The target is a HicB family protein from Bacteroidia.

Target sequence: MGYLKYKGYTGSVEYSEEDKCLFGKVQGMAKDSITYEGSTVEELTKDFEEAIDDYLALCEEKGIEPRKPYSGVLNVRLTPEIHSGAAIAAQKEGITINAFIKNAVARALGMVL

Starting minibinder sequence: SRRLVLVFDENMTPRGRRLLERVERVAAEEGVRAERHLVPLEEVERLAERHRAEGAVVITGADANSPTTPQLRARIRRAR

Computed backbone of the complex, before any changes:
Amino acid sequence: MGYLKYKGYTGSVEYSEEDKCLFGKVQGMAKDSITYEGSTVEELTKDFEEAIDDYLALCEEKGIEPRKPYSGVLNVRLTPEIHSGAAIAAQKEGITINAFIKNAVARALGMVL
Amino acid sequence: SRRLVLVFDENMTPRGRRLLERVERVAAEEGVRAERHLVPLEEVERLAERHRAEGAVVITGADANSPTTPQLRARIRRAR
Repeated sequence: MGYLKYKGYTGSVEYSEEDKCLFGKVQGMAKDSITYEGSTVEELTKDFEEAIDDYLALCEEKGIEPRKPYSGVLNVRLTPEIHSGAAIAAQKEGITINAFIKNAVARALGMVL
Repeated sequence: SRRLVLVFDENMTPRGRRLLERVERVAAEEGVRAERHLVPLEEVERLAERHRAEGAVVITGADANSPTTPQLRARIRRAR
């Protein structure tokens, strides 16, 4: 899976056959969707970098801290059943529910904790 | 059919200009007439909401949430 990186942001790369273009979106941005596109990899990369620079410039103009991708903090919506099961399992292991969920996700990704 | 209305900052960035050009190109490819409105940035959302309330398909270039060409084509087709 290919991706783009610029100033600490990571972006996806996808292809649209109908529109004959490459496109993508900055990963790890919960509600601020930053998208870009291009007809070539060079054009795609340039548009990706410009989209991020525009976002950063806008944040500075408004006096806002730019949101960082993959901060390690997110809101998830769990079913009540999953929520309670995670809470019970975390208590049994003597860790926080946050730690339990982090460990479970890391294991699903094949990562060593 | 529905009106396709484009509401853009009169002092748009280079990326905003490219988006406007792309939207107009896709509209032409789809046979949809686009109404262009260039206004001060602070008025973009107000005018966009007014046209949406009138039933138009509205595309703006006012935020980091700019649609990709596939997204634009899908939205423009709703005006056909």

All structures and outcomes described here are computed predictions, and none has been measured.

The first variant carries Ala64Leu, in a binder loop where the alanine only grazes the target's Ser33, Ile34, Thr35 and Tyr55. It scores about level with the starting design, which remains the reference, meaning the best design so far and the basis of the next variant. The leucine rests against target Tyr55 and Leu58, and binder Asn65 meets target Asp32, but binder Arg15 loses contact with target Glu50. These gains and losses may offset each other.

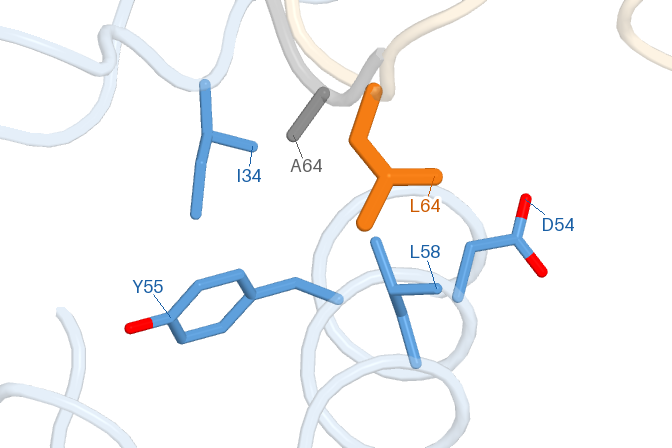
Ala64Leu is shown with the old side chain in gray, the new one in orange, and target Ile34, Asp54, Tyr55 and Leu58 in blue. Here and below, any dashes link polar atoms that lie close in one sampled model; the text counts only contacts that most of the models share.

Thr13Lys + Thr69Pro replaces a loop threonine that brushes target Asp54 and a helix 3 threonine that touches target Asp19 and hydrogen-bonds to Glu37. Predicted affinity rises sharply, and this variant becomes the reference. Lys13 still only brushes Asp54, whereas Pro69 lies against target Asp19, Cys21, Phe23 and Glu37. Binder Ser66 and Pro67 gain hydrogen bonds to the target's Ser33 to Thr35 segment, although binder Pro70 leaves Asp19. The rigid proline ring plausibly covers a nonpolar patch and steadies the preceding loop, but neither substitution is tested alone.

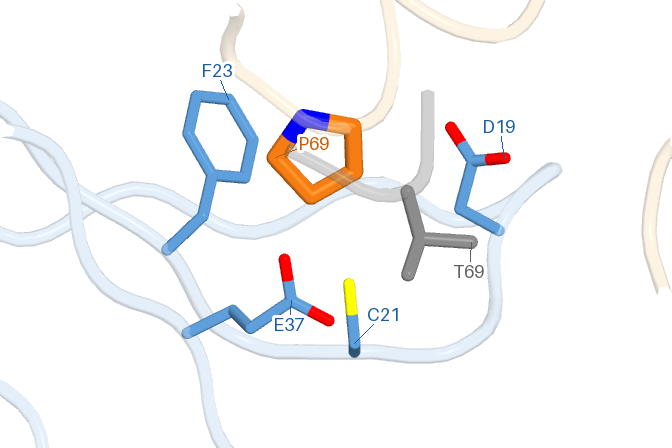
Thr69Pro is shown with target Asp19, Cys21, Phe23 and Glu37.

Arg15Lys + Arg22Leu alters helix 1 of the binder. Arg15 hydrogen-bonds to the backbone of target Thr35, forms a salt bridge with Asp47 and lies against Glu50 and Ala51, while Arg22 pairs with target Glu37. The variant scores far below the reference. Lys15 keeps the polar contacts but loses the packing, and Leu22 hardly reaches Glu37. Either the smaller charged group of lysine or the missing salt bridge at position 22 could account for the drop.

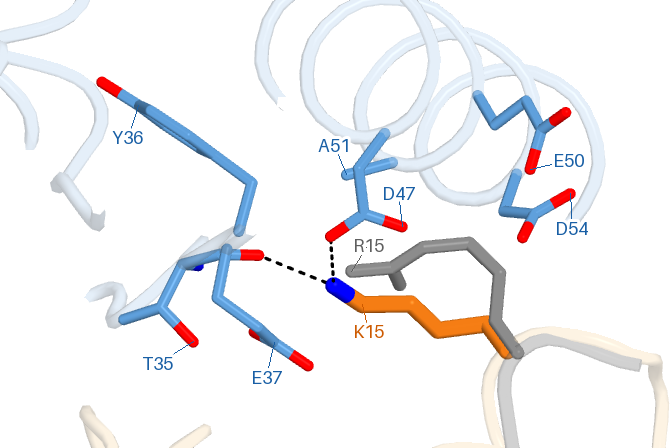
Arg15Lys is shown among target residues including Thr35, Asp47, Glu50 and Ala51.

Arg73Met replaces a helix 3 arginine that rests on target Glu18 and forms a salt bridge with Asp19. The modelled interaction becomes much weaker. Methionine makes only marginal contact with either acid, and the loss of an unfavorable approach between binder Glu30 and target Glu18 does not compensate. This acidic target loop appears to need a positive partner, for which a long neutral side chain is a poor substitute.

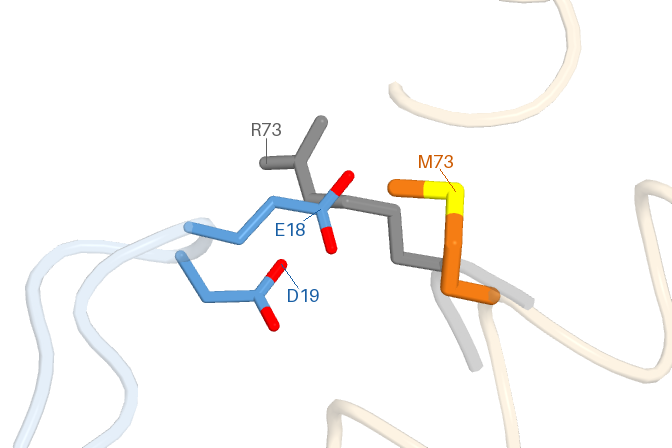
Arg73Met is shown beside target Glu18 and Asp19.

Thr68Phe + Pro69Thr changes a loop threonine seated on target Phe23 and Thr35, along with the proline that covers target Asp19, Cys21, Phe23 and Glu37. Predicted affinity falls steeply. The binder cannot be placed reliably, so no new contacts can be assigned. A phenyl ring may be too bulky at position 68, and removing the proline may loosen the adjoining loop, but the two effects cannot be separated.

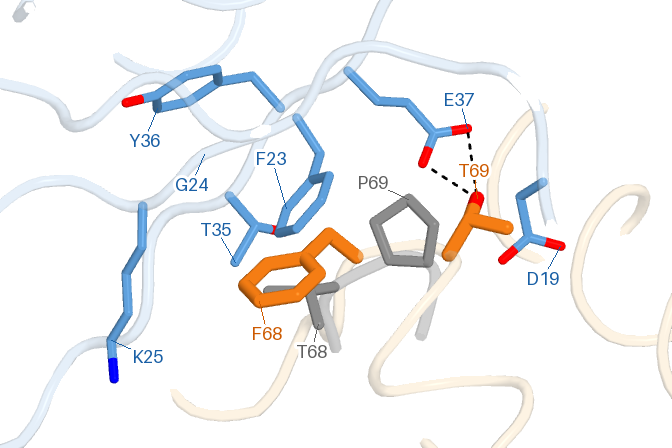
Thr68Phe + Pro69Thr is shown with target residues including Asp19, Phe23, Thr35 and Glu37.

In Arg18Tyr + Arg73Lys, the original helix 1 arginine bridges target Asp47 and Glu50, and the helix 3 arginine engages target Glu18 and Asp19. This pair scores far below the reference. Its binding geometry is uncertain, leaving only a chemical inference: tyrosine cannot replace the salt bridges of Arg18, and lysine, although positive, may lack the reach of Arg73.

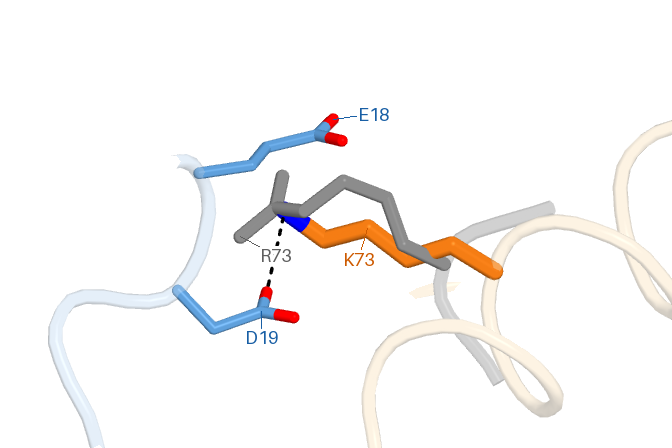
Arg73Lys is shown with target Glu18 and Asp19.

Leu41Asp + Gln71Glu introduces acids in helices 2 and 3, at positions that have no lasting contact with the target. Predicted affinity is essentially unchanged, and the reference stands. Binder Glu71 pairs with target Lys25, and binder Lys13 with target Glu61. Binder Asp63 meets target Leu58, binder Arg15 trades target Glu50 for Asp54, and binder Pro67 loses its hydrogen bond to target Thr35. The rearrangement seems to bring no net benefit.

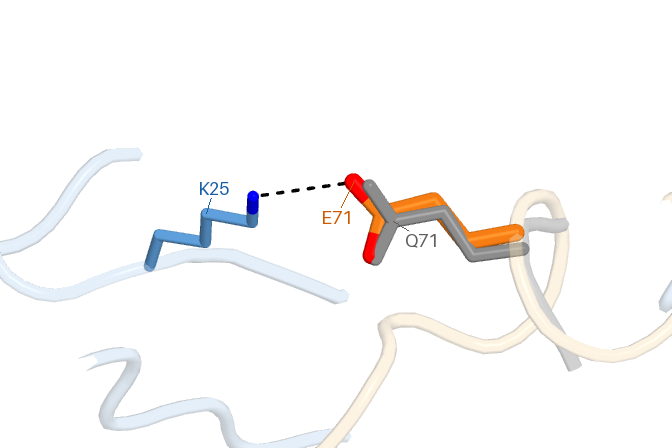
Gln71Glu is shown beside target Lys25.

Arg15Ile + Asn65Arg replaces the arginine that contacts target Thr35, Asp47, Glu50 and Ala51, and a loop asparagine that skims target Lys31, Asp32 and Ser33. The modelled interaction weakens. The binder shifts, with Ile15 just reaching target Asp54 and Arg65 just reaching Ser33. Binder Lys13 and Arg25 gain salt bridges to target Glu61 and Glu37, respectively, while binder Arg18 loses its bridge to Glu50. The new pairs probably fail to make up for the contacts lost along helix 1.

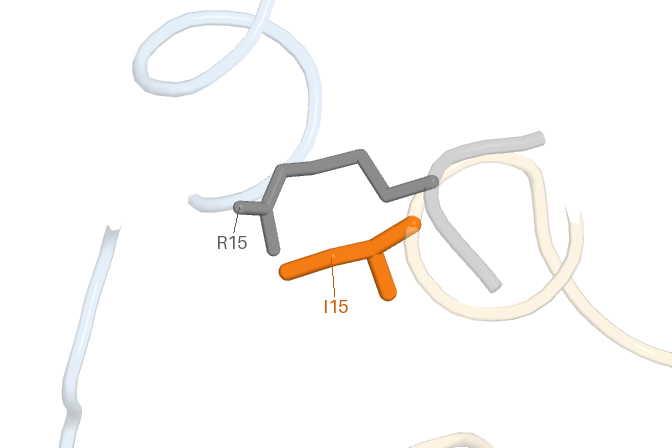
Arg15Ile is shown with the old binder laid onto the new pose and no target residue near enough to draw.

Arg15Thr + Arg22Ala shortens the helix 1 side chains that form salt bridges with target Asp47 and Glu37, respectively. The variant scores below the reference. It sits differently on the target, with Thr15 hydrogen-bonding to target Asp32 and touching Tyr55, and Ala22 making no consistent contact. The change of pose suggests that one or both arginines help to orient the binder.

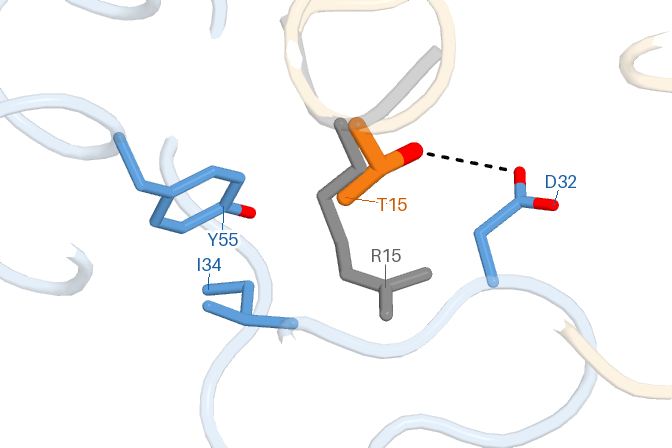
Arg15Thr is shown with target Asp32, Ile34 and Tyr55, with the old binder laid onto the new pose.

Arg15Ile + Pro69Asn changes both the arginine linking target Thr35 and Asp47 and the proline lying over target Cys21 and Phe23. A large fall in predicted affinity follows. No dependable pose emerges, possibly because isoleucine cannot make the arginine's polar contacts and asparagine lacks the proline's rigid, nonpolar ring.

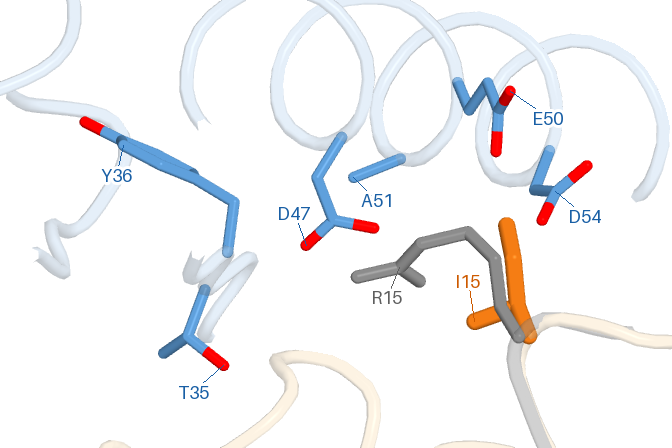
Arg15Ile is shown on the earlier design's pose, with target residues including Thr35, Asp47, Glu50 and Ala51.

Gln71Glu alone changes a helix 3 glutamine that has no regular partner on the target. The modelled interaction is about as strong as before, and the substitution is not kept. Glu71 again forms a salt bridge with target Lys25, which may gain little over leaving both charges in water.

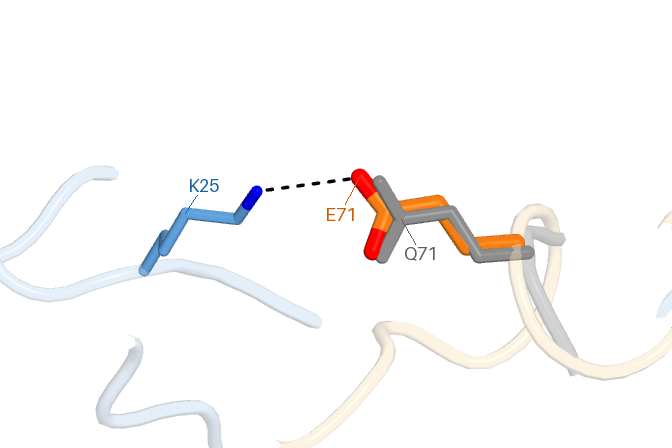
Gln71Glu is shown with target Lys25.

Leu41Asp alone replaces a helix 2 leucine that makes no sustained target contact. It scores on a par with the reference, which is retained. Asp41 also stays off the target, consistent with a position outside the interface, and an added contact between binder Arg15 and target Asp54 has no evident effect.

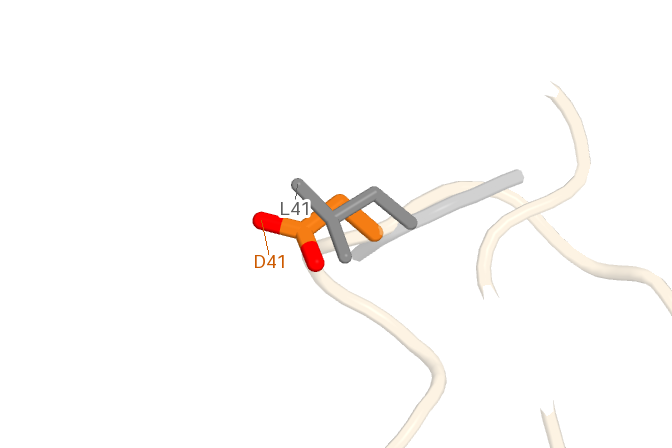
Leu41Asp is shown with no target residue close enough to draw.

Arg22Gly + Arg73Gly replaces the arginines that pair with target Glu37 and Asp19, respectively. Predicted affinity drops markedly. The binder's placement is unresolved, but glycine can supply neither salt bridge, and its flexibility may also destabilize helices 1 and 3.

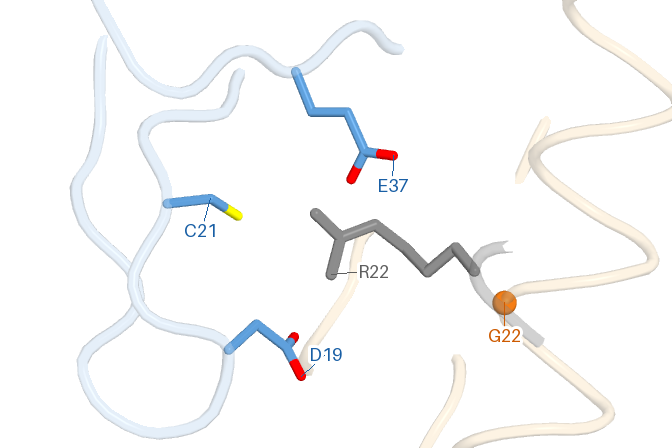
Arg22Gly is shown with target Asp19, Cys21 and Glu37.

Lys13Arg exchanges the loop lysine, which only lightly touches target Asp54, for another positive residue. The variant scores above the reference and takes its place. Arg13 forms salt bridges with target Asp54 and Glu61 and lies against Leu58, while binder Arg15 gains contact with Asp54. Because the charge is unchanged, the benefit likely comes from arginine's length and broad guanidinium group, which can span two acids on one face of the target helix.

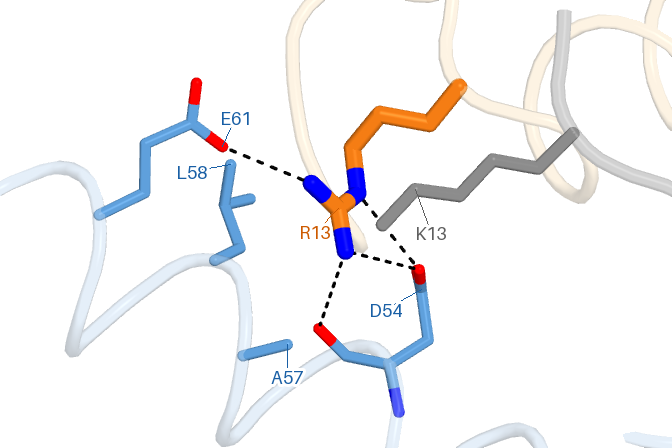
Lys13Arg is shown with target Asp54, Ala57, Leu58 and Glu61.

Ala62Glu + Asp63Glu alters two binder loop residues in glancing contact with target Lys62 and Leu58, respectively. The modelled interaction is weaker than that of the new reference. Neither glutamate holds a target contact, and binder Ala64 comes away from target Tyr55. Longer acidic side chains may be unwelcome beside this already acidic target helix.

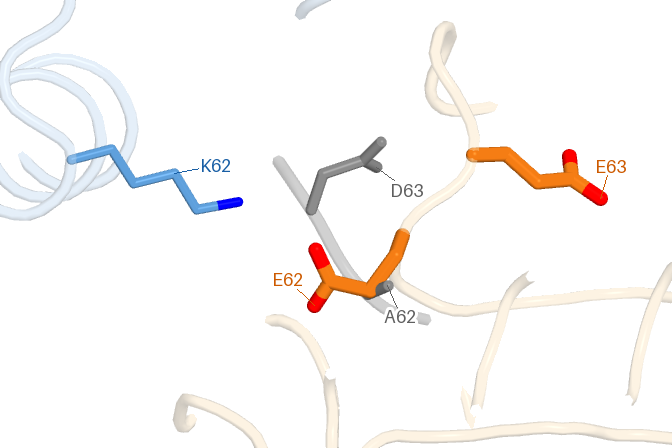
Ala62Glu + Asp63Glu is shown with target Lys62, with the old binder laid onto the new pose.

Arg73Asn + Arg77Asn replaces the helix 3 arginines that form salt bridges with target Asp19 and Glu18, respectively. The result scores far below the reference. Asn73 manages a hydrogen bond to Asp19, but Asn77 finds no stable partner. Elsewhere, binder Arg13 leaves target Leu58, and contacts to target Ser33 rearrange into backbone hydrogen bonds from binder Ala64 and Asn65. As with methionine at position 73, neutral side chains seem unable to stand in for the charge pairing.

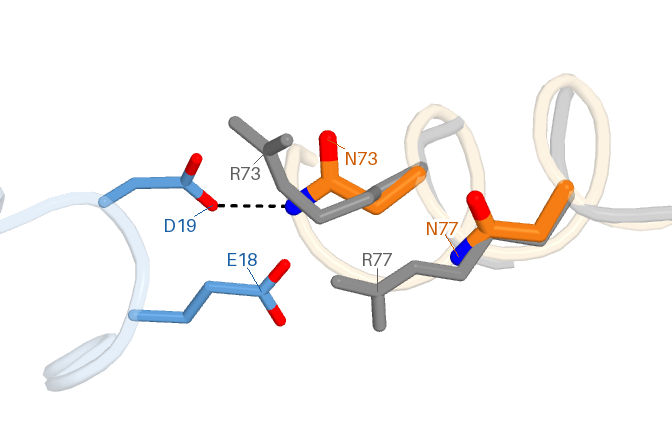
Arg73Asn + Arg77Asn is shown beside target Glu18 and Asp19.

Arg18Asn + Arg22Val changes the helix 1 arginine paired with target Asp47 and Glu50 and the one paired with target Glu37. Predicted affinity falls by a wide margin. Neither new residue stays in contact with the target, although binder Arg13 adds packing against target Asp54 and binder Ser66 adds a hydrogen bond to the backbone of target Thr35. The lost salt bridges are the likely cause, with each position's share unknown.

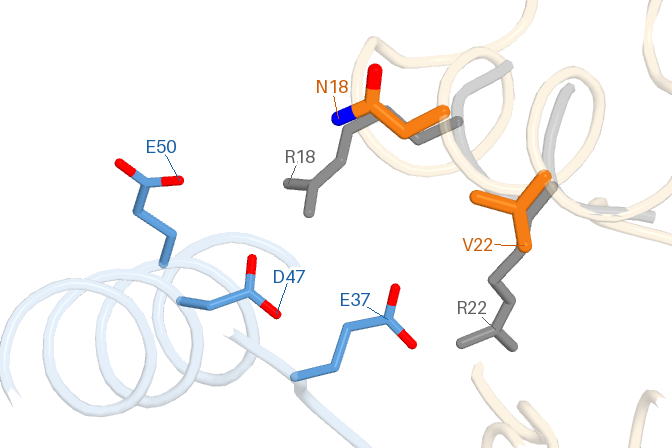
Arg18Asn + Arg22Val is shown with target Glu37, Asp47 and Glu50.

The best design overall is the Lys13Arg variant, which differs from the start by Thr13Arg + Thr69Pro. It scores far above the starting design, and its interface is predicted with confidence.

Final sequence: SRRLVLVFDENMRPRGRRLLERVERVAAEEGVRAERHLVPLEEVERLAERHRAEGAVVITGADANSPTPPQLRARIRRAR

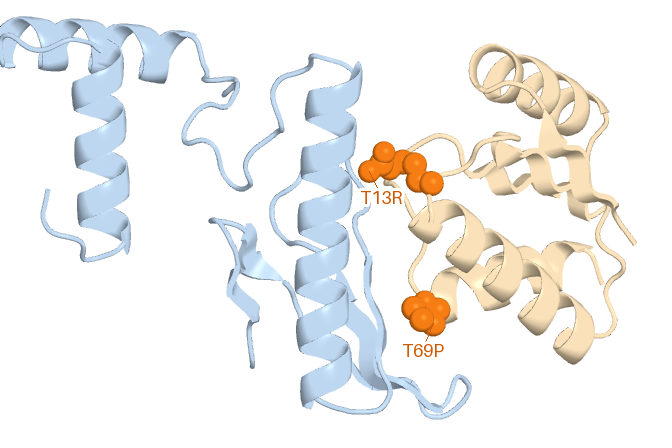
The whole final complex is shown with the target in pale blue, the binder in pale orange, and the side chains from Thr13Arg + Thr69Pro as orange spheres.

The predictions favor a binder that meets this target's acidic surface with long, positive side chains. Binder Arg13 spans target Asp54 and Glu61, binder Arg15 and Arg18 engage the target helix around Asp47 and Glu50, binder Arg22 pairs with target Glu37, and binder Arg73 and Arg77 hold target Asp19 and Glu18. Single substitutions support arginine over lysine at position 13 and over methionine at position 73, whereas evidence for the other arginines comes from paired changes. The favored design also places compact side chains, Thr68, Pro69 and Pro70, against target Phe23, while binder residues 65 to 67 hydrogen-bond to target Ser33 and Thr35.

The predictions argue against shortening or neutralizing the interface arginines, against a bulky residue at position 68 combined with loss of Pro69, and against paired glutamates at binder positions 62 and 63. Leucine at 64, aspartate at 41 and glutamate at 71 are tolerated but bring no clear gain in predicted affinity, even where they add a contact.